The target is SMC-Scp complex subunit ScpB from Clostridia, possibly just one domain of it.

Target sequence: MTINSWAVIECILFMSSEPVALETLTKISGFDREEVLAALEDLRSVYREKGHSIDVVKVGKGWQICIRPEFSSYAEKLYPVKQKRLSHAALETLSIIAYRQPITRAEIEKIRGVKTDKVIQTLLERGLIAEVGRRKGPGRPLLYGTTAKFLLEFNLKDLSELPPPETFFKKNTDNT

Starting nanobody, numbered sequentially along the chain: EVQLVESGGGLVQAGGSLRLSCVASGITLEDDINAWYRQPPGNERDWVATITPVIILYADSVKGRFTVSRDNAKNTLYLQMNSLEPEDTATYYCWDYFYDIWGQGTLVTVSS

The two are predicted to dock like this:
């Protein structure tokens, strides 16, 4: 019996409650870097070919199994009292990124007047933003931009459908 | 084999054009985030342009002169560079976000 390499990676990702870094995947699986990357691609192909409700997403420097956004309504029915809303801070930060992308954390903080590192981490984990580049200079700051999941969750066909920022805030805030 | 391979670099006079290609093997570029970076001689690698499934983004220094595109059928990322200047001289690298892999680079030299 042959154990498929993508199934080993699936097992590790499935058992983890957090994104799993490359170093951890190589250590636990015994695969080298190239084998892990190939296994990740194979796993993603398996999920796509059969129309699975889950997929592998990149979160920071690691990978995680998540429910595909188009199936979120079924998850909501299972857990109807789950808190799914972004905080006001996260929504404000997401809005800044959507309208100003590509943008660094420092640039966001200048606009907001407060630290945003935890909020950015939340948005990355939710798959609403991604690292779209890294600028040269001190600290080699990351550039952020919005994702396809952002469009889907906010019912936008493309970024040209973004309403004025005030309207975006009103539609998606908790009435505070 | 999981890899990215750049090609199309070379020597060009200022004002000229080049088209760079980055062919991916062992991974699929469709629905991913891909970028071009460049490293001028003696300097650090710097971001040039990014293509995502939903947006195309450029560094200010290249806007209007460079165009990134992707051919999903050929699994290839492109960078069309027009109106080249000596300051564009660099080794150009392609990058894939999901797998966090780099190509080995292709050298572009712009002479005055």
């Amino acid at each position: 019996m042959t154990i498929n390499s993508w199934a080993v990676i699936e097992c590790i990702l499935f058992m983890s409650s957090e994104p799993v870094a490359l170093e951890t995947l190589t250590k636990i699986s015994g695969f080298d870097r190239e084998e892990v990357l190939a296994a990740l691609e194979d796993l993603r192909s398996v999920y796509r070919e059969k129309g699975h409700s889950i997929d592998v997403v990149k979160v920071g420097k690691g990978w995680q199994i998540c429910i595909r956004p188009e199936f979120s309504s079924y998850a909501e029915k299972l857990y109807p009292v789950k808190q799914k809303r972004l905080s006001h801070a996260a929504l404000e930060t997401l809005s800044i990124i959507a309208y100003r992308q590509p943008i660094t954390r420092a640039e966001i903080e200048k606009i907001r007047g407060v630290k945003t590192d935890k909020v950015i981490q939340t948005l990355l984990e939710r798959g609403l933003i991604a690292e779209v580049g890294r600028r040269k200079g001190p600290g080699r700051p990351l550039l952020y931009g919005t994702t396809a999941k952002f469009l889907l969750e906010f019912n936008l066909k493309d970024l040209s459908e973004l309403p004025p920022p005030e309207t975006f805030f009103k539609k998606n805030t908790d009435n505070t | 084999e999981v890899q990215l391979v750049e090609s199309g670099g070379g020597l060009v006079q200022a004002g000229g054009s080049l088209r760079l290609s980055c062919v991916a093997s062992g991974i699929t570029l469709e629905d991913d985030i891909n970028a071009w970076y460049r490293q001028p001689p003696g300097n650090e690698r710097d971001w040039v342009a990014t293509i995502t499934p939903v947006i195309i983004l450029y560094a200010d220094s290249v806007k209007g002169r460079f165009t990134v595109s992707r051919d999903n059928a050929k699994n290839t990322l492109y960078l069309q560079m027009n109106s080249l200047e000596p300051e564009d001289t660099a080794t150009y690298y392609c990058w894939d976000y999901f797998y966090d892999i780099w190509g080995q680079g292709t050298l572009v030299t712009v002479s005055s």

Nothing here was measured: every structure and every effect on binding is a computed prediction.

## Design 1

What happens to binding with alanine in place of the binder's Gly26 and asparagine in place of Tyr99? Gly26 grazes target Glu41, while Tyr99 rests against target Leu37 and Glu41 and hydrogen-bonds to Glu41 and Arg44.

It likely falls sharply, and no reliable pose emerges. Asparagine may be too short to replace tyrosine's ring and hydroxyl, though the swaps cannot be separated.

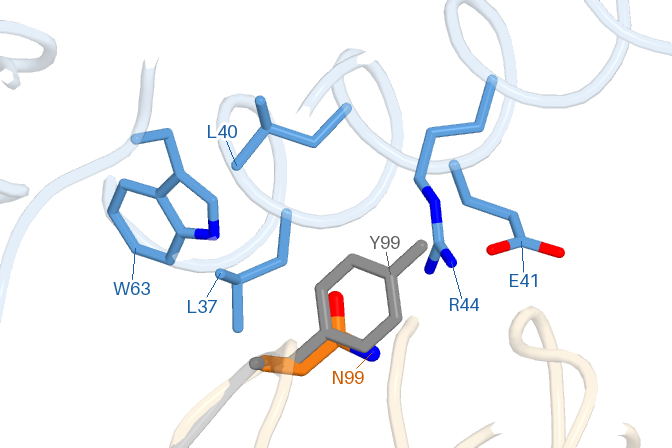
Asparagine in place of Tyr99, overlaid on the earlier pose near target Leu37 and Glu41, with the old side chain gray, the new one orange and the target blue. Only one of the repeated predictions is pictured each time, with dashes for its possible hydrogen bonds; the text goes by what most predictions agree on, which may be fewer bonds.

## Design 2

True or false: would threonine in place of Phe98 and methionine in place of Tyr99 cost binding? Beside Tyr99's helix contacts, Phe98 nestles among target Arg44, Val56, Val57, Lys58 and Trp63.

True; much predicted binding is lost. The complex cannot be placed confidently, perhaps because two neighboring aromatic anchors disappear together.

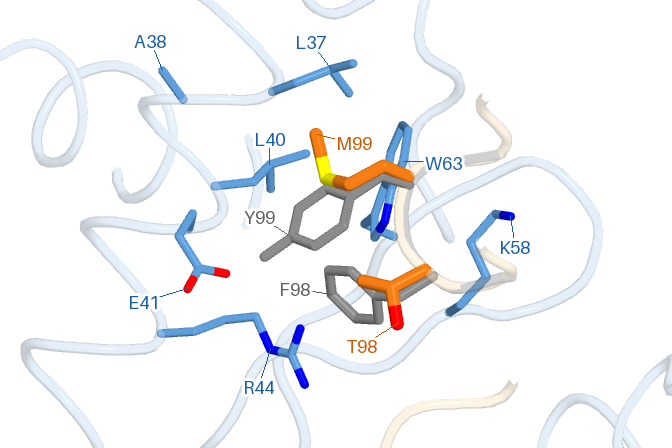
Threonine in place of Phe98 and methionine in place of Tyr99, overlaid on the earlier pose near target Glu41 and Trp63.

## Design 3

What is the impact of proline in place of Leu57 and arginine in place of Tyr99? Leu57 touches target Gln101, Pro102 and Val132, and Tyr99 bonds to target Glu41 and Arg44.

Predicted binding strength decreases. Proline keeps only Pro102. Arginine forms a salt bridge with Glu41 but brings positive charge near Arg44, which may offset it.

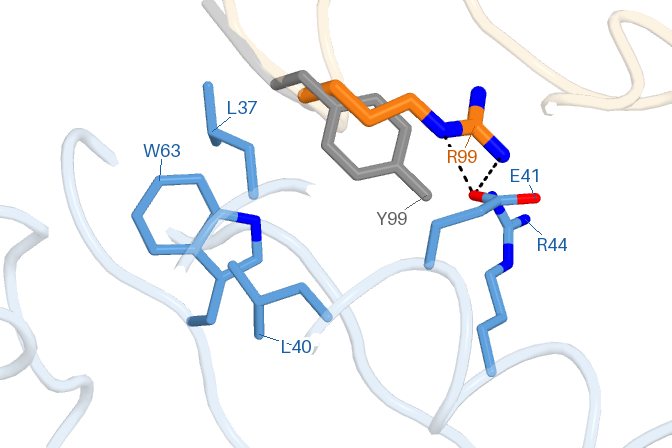
Arginine in place of Tyr99, beside target Glu41 and Arg44.

## Design 4

What happens with serine in place of Thr28 and glycine in place of Leu57? Thr28 hydrogen-bonds to target Glu41 through backbone and side chain, and Leu57 covers the patch around target Pro102.

Binding likely stays put, and the starting design remains the incumbent. Serine keeps the backbone bond, and glycine only brushes Pro102. Neither original side chain seems essential, although new contacts elsewhere may compensate.

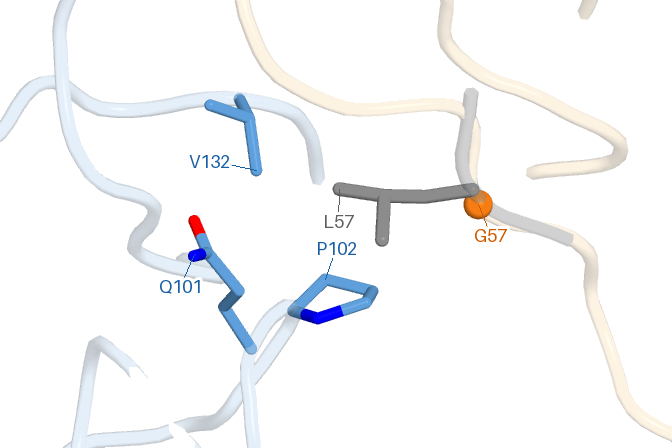
Glycine in place of Leu57, near target Gln101, Pro102 and Val132.

## Design 5

Would leucine in place of Ile55 and glutamine in place of Tyr97 cost binding? Ile55 touches target Gln101 and Leu159; Tyr97 lies against target Lys58 and bonds to it through its backbone.

No; predicted binding improves, and both swaps enter the incumbent. Both positions keep their partners, so their own contacts do not explain the gain. Elsewhere, binder Asp32 gains a salt bridge to target Arg44, and binder Trp95 meets target Glu131.

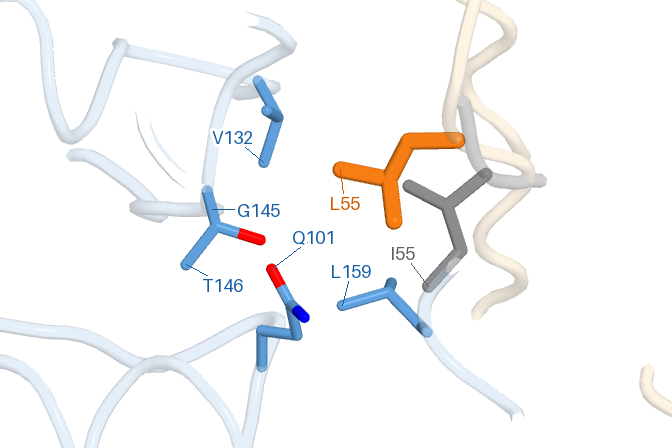
Leucine in place of Ile55, near target Gln101 and Leu159.

## Design 6

How do asparagine in place of Asp32 and aspartate in place of Pro53 affect binding? Asp32 pairs with target Arg44, while Pro53 has no lasting target contact.

Predicted strength increases, making this the incumbent. Asn32 hydrogen-bonds to Arg44, and Asp53 also lacks a steady partner. Binder Val2, Phe98 and Tyr99 gain hydrogen bonds involving backbone atoms, though Tyr99 loses its bond to Arg44. A subtle reseating may be responsible.

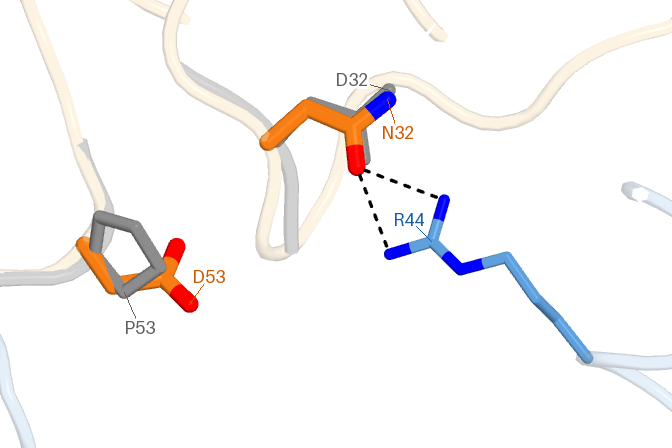
Asparagine in place of Asp32 and aspartate in place of Pro53, with target Arg44.

## Design 7

What happens with asparagine in place of Thr28 and arginine in place of Asp100? Thr28 bonds to target Glu41, and Asp100 skims target Arg33 and Lys58.

Binding likely drops steeply, with no dependable pose. Arginine may be repelled by those positive neighbors, though Asn28 could also contribute.

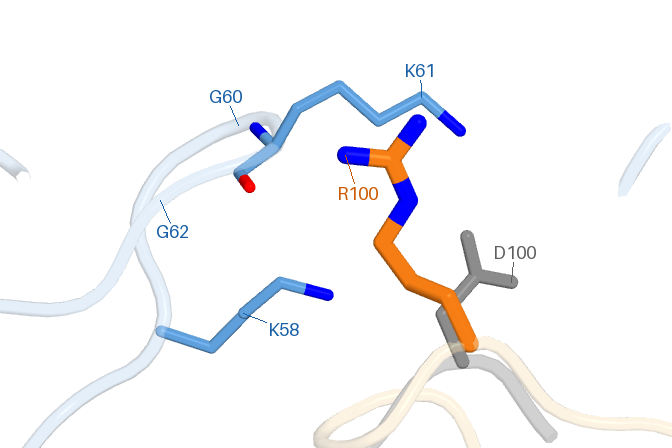
Arginine in place of Asp100, overlaid on the earlier pose near target Lys58 and Lys61.

## Design 8

Is binding lost with threonine in place of Gly26, glycine in place of Ile33, alanine in place of Val54 and phenylalanine in place of Tyr99? Gly26 and Ile33 make glancing contacts, Val54 touches target Thr147, Ala148 and Leu151, and Tyr99 bonds to target Glu41.

Yes, it is predicted to weaken. Thr26 stays peripheral, Gly33 loses touch and Ala54 no longer reaches Leu151. Phe99 keeps its packing but, lacking a hydroxyl, loses the Glu41 bonds. Several small losses probably add up.

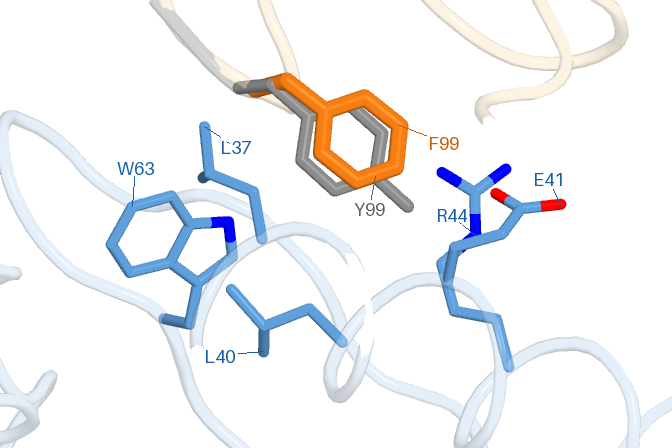
Phenylalanine in place of Tyr99, beside target Leu37 and Glu41.

## Design 9

What is the impact of isoleucine in place of Thr50 and valine in place of Leu55? Thr50 hydrogen-bonds to the backbone of target Val132, and Leu55 touches target Gln101, Gly145 and Leu159.

Predicted strength decreases greatly. Ile50 meets target Pro102 and Val132 but cannot make the bond, and the shorter Val55 keeps only Leu159. Either loss could matter.

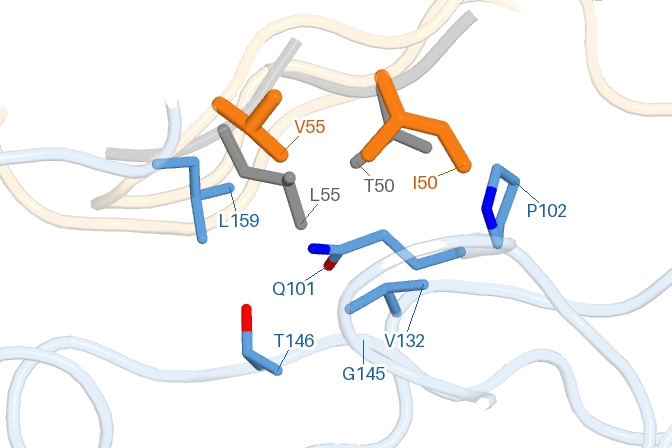
Isoleucine in place of Thr50 and valine in place of Leu55, near target Val132 and Leu159.

## Design 10

What happens with arginine in place of Leu55 and phenylalanine in place of Leu57? Both leucines touch target Gln101, with Leu55 also reaching Leu159 and Leu57 reaching Pro102 and Val132.

Binding likely goes down. The new residues keep those partners, but binder Val54 loses target Thr147. Charge may be unwelcome beside Leu159, or two larger side chains may crowd the site.

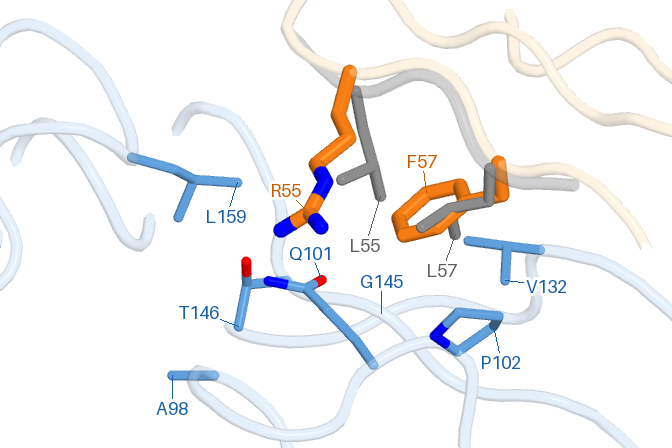
Arginine in place of Leu55 and phenylalanine in place of Leu57, near target Gln101, Pro102 and Leu159.

## Design 11

Is binding lost with glutamate in place of Asp31, alanine in place of Thr50, aspartate in place of Tyr99 and arginine in place of Ile101? On the target, Asp31 pairs with Arg48, Thr50 bonds to Val132, Tyr99 bonds to Glu41, and Ile101 grazes Arg33 and Leu37.

Yes; the predicted loss is large, and the pose becomes uncertain. Asp99 would face negative Glu41, Arg101 would approach positive Arg33, and Ala50 has no hydroxyl, so several causes are plausible.

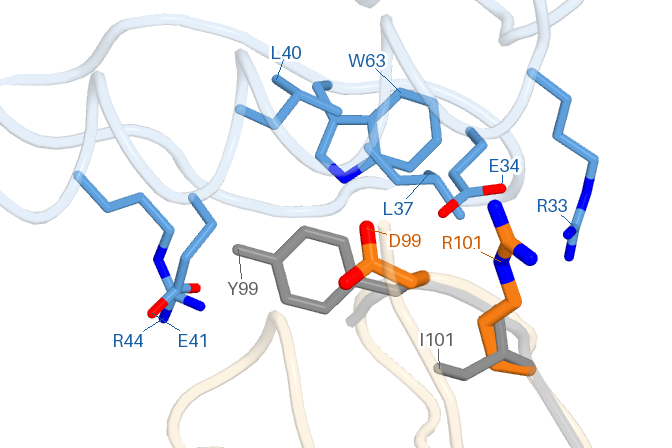
Aspartate in place of Tyr99 and arginine in place of Ile101, overlaid on the earlier pose near target Arg33 and Glu41.

## Design 12

How do phenylalanine in place of Leu57 and phenylalanine in place of Tyr99 affect binding? Leu57 sits by target Pro102, and Tyr99 bonds to target Glu41.

Predicted strength decreases. Both rings keep the old packing partners, but the Glu41 bonds vanish and binder Val54 and Leu55 shed contacts. The missing hydroxyl and extra bulk at 57 are both suspects.

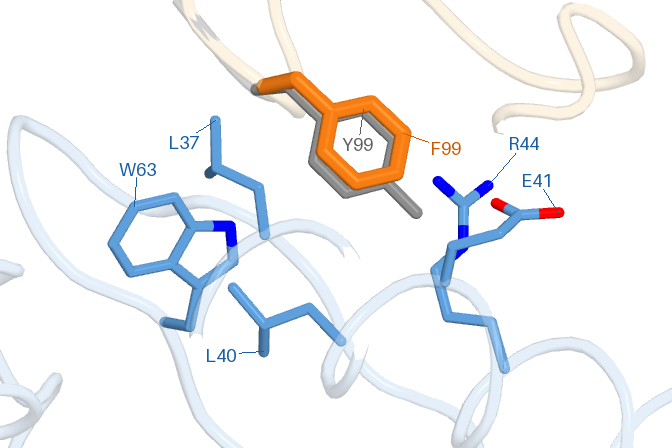
Phenylalanine in place of Tyr99, near target Leu37, Glu41 and Arg44.

## Design 13

What happens with arginine in place of Asp31 and glutamine in place of Leu57? Asp31 forms a salt bridge with target Arg48, and Leu57 touches target Gln101, Pro102 and Val132.

Binding likely declines. Gln57 loses Val132, and Arg31 sits near target Arg44 and Arg48. Since glycine was tolerated at 57, charge repulsion seems the likelier cause.

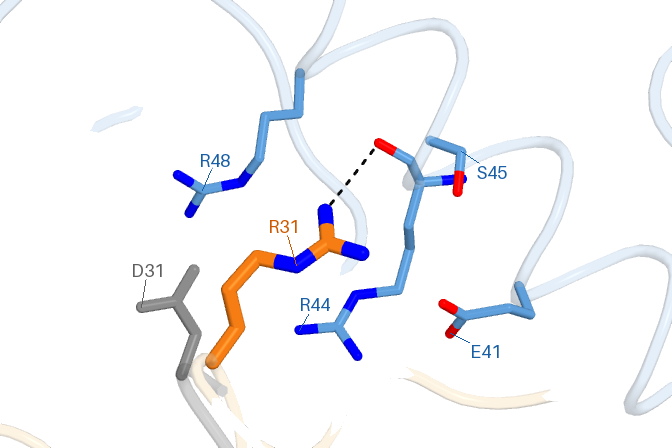
Arginine in place of Asp31, near target Arg44 and Arg48.

## Design 14

Is binding lost with valine in place of Ile33, serine in place of Thr50, phenylalanine in place of Leu57 and glutamine in place of Tyr99? The first three lie near target Val132, and Tyr99 spans target Leu37 and Glu41.

Yes, much of it, by prediction. All three remain by Val132, with Ser50 keeping the hydrogen bond. Gln99 holds Leu37 but abandons Glu41, and binder Asp31 loses its salt bridge, suggesting a disturbed grip on the target helix.

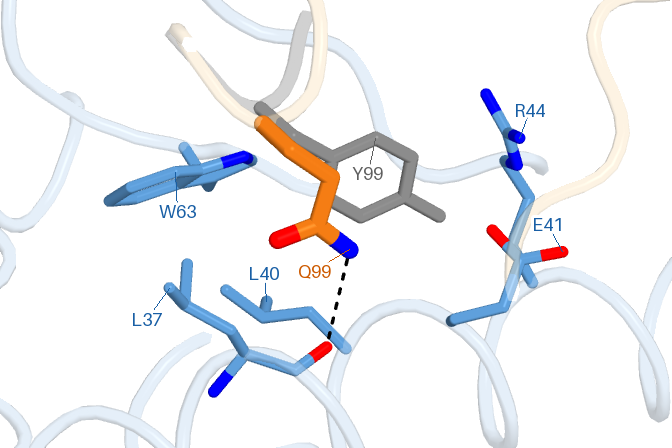
Glutamine in place of Tyr99, near target Leu37 and Glu41.

## Design 15

What is the impact of glycine in place of Asp31 and phenylalanine in place of Leu55? Asp31 pairs with target Arg48, and Leu55 touches target Gln101, Gly145 and Leu159.

Predicted strength decreases. Gly31 forfeits the salt bridge. Phe55 lies against target Thr146, Thr147, Leu151 and Leu159, possibly intruding on binder Val54, which loses Thr147.

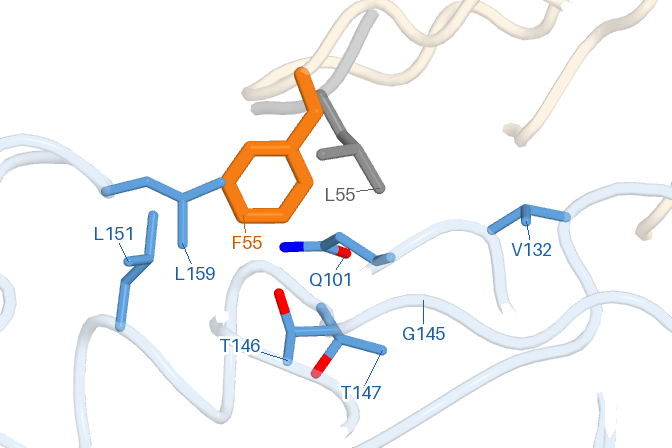
Phenylalanine in place of Leu55, near target Thr147, Leu151 and Leu159.

## Design 16

What happens with serine in place of Glu30, glutamate in place of Asp31, phenylalanine in place of Leu55 and glycine in place of Leu57? Glu30 skims target Arg48, Asp31 pairs with it, and the leucines flank target Gln101.

Binding likely goes up, and all four swaps join the incumbent. Ser30 makes no steady contact, while Glu31 preserves the salt bridge. Phe55 now meets target Gln101, Pro102, Val132 and Gly145, and binder Val54 gains target Leu159. Gly57 seems to make room for the ring, though no swap is tested alone.

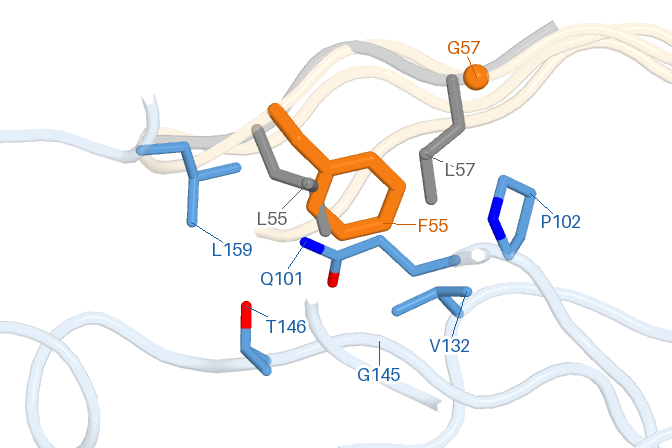
Phenylalanine in place of Leu55 and glycine in place of Leu57, near target Gln101, Pro102 and Val132.

## Design 17

Is binding lost with serine in place of Thr28, valine in place of Ile33, proline in place of Thr50 and methionine in place of Phe98? Thr28 bonds to target Glu41, Ile33 and Thr50 contact target Val132, and Phe98 fills the site by target Trp63.

Yes, the expected loss is severe. Ser28 keeps its backbone bond and Val33 its contact, but Pro50 loses Val132. Met98 still bonds to Trp63 through its backbone, yet rests only against target Arg44 and Val57. Positions 50 and 98 are the likeliest causes.

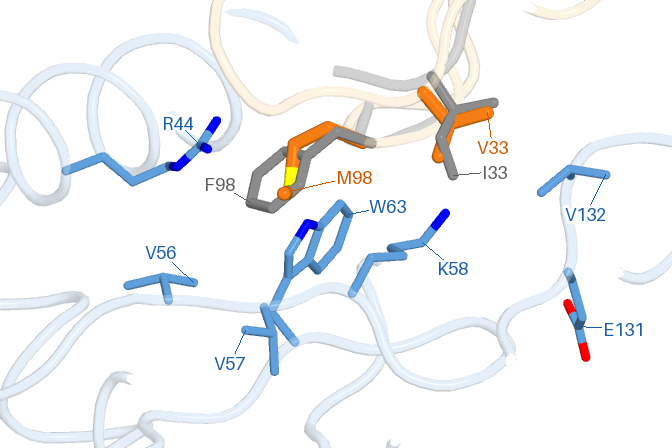
Methionine in place of Phe98 and valine in place of Ile33, with target Arg44, Trp63 and Val132.

## Design 18

How do tyrosine in place of Ile27 and asparagine in place of Phe98 affect binding? Ile27 grazes target Glu41, and Phe98 sits between target Arg44, Lys58 and Trp63.

Predicted strength falls greatly. Tyr27 leans on Glu41, while binder Thr28 and Tyr99 each lose a bond to it. Asn98 scarcely reaches Lys58 and Trp63, probably being too small and polar for this site.

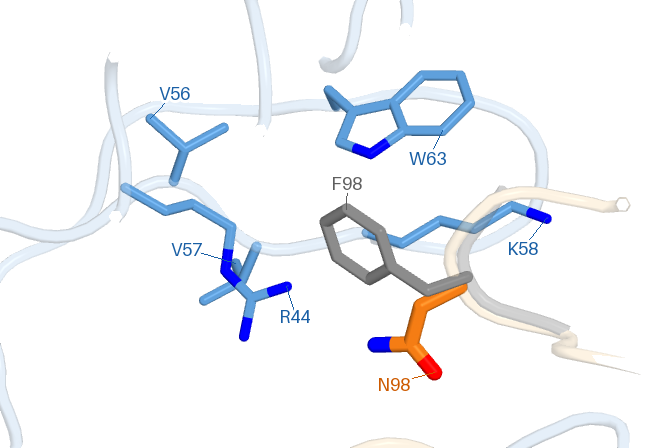
Asparagine in place of Phe98, near target Arg44, Lys58 and Trp63.

## What the target wants

The best overall is design 16, predicted to bind far better than the start, with a confidently modelled interface. It carries Ser30, Glu31, Asn32, Asp53, Phe55, Gly57 and Gln97.

Final sequence: EVQLVESGGGLVQAGGSLRLSCVASGITLSENINAWYRQPPGNERDWVATITDVFIGYADSVKGRFTVSRDNAKNTLYLQMNSLEPEDTATYYCWDQFYDIWGQGTLVTVSS

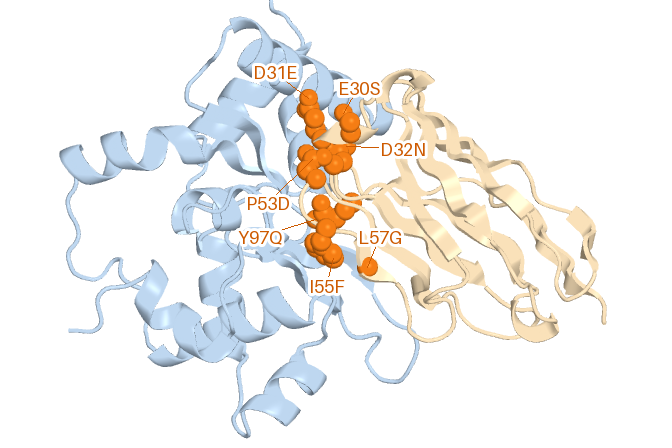
The final complex, with the target pale blue, the binder pale orange and the changed side chains as orange spheres.

The predictions favor two aromatic anchors on the binder: Phe98 beside target Trp63, and Tyr99 with its hydroxyl at target Glu41. Every design replacing either fares worse, though always alongside other swaps. They also favor an acid at 31 facing target Arg48, a polar partner at 32 for target Arg44, and Thr28 bonding to Glu41.

On the other side of the interface, they favor threonine at 50 for the backbone of target Val132, hydrophobic Val54 by target Leu151, and phenylalanine at 55 paired with glycine at 57. The unchanged binder residues Tyr37 and Glu44 through Trp47 hold the target stretch from Arg134 to Leu143.

The predictions argue against positive charge at 31, 100 or 101, losing the hydroxyl at 50, and placing large side chains at both 55 and 57.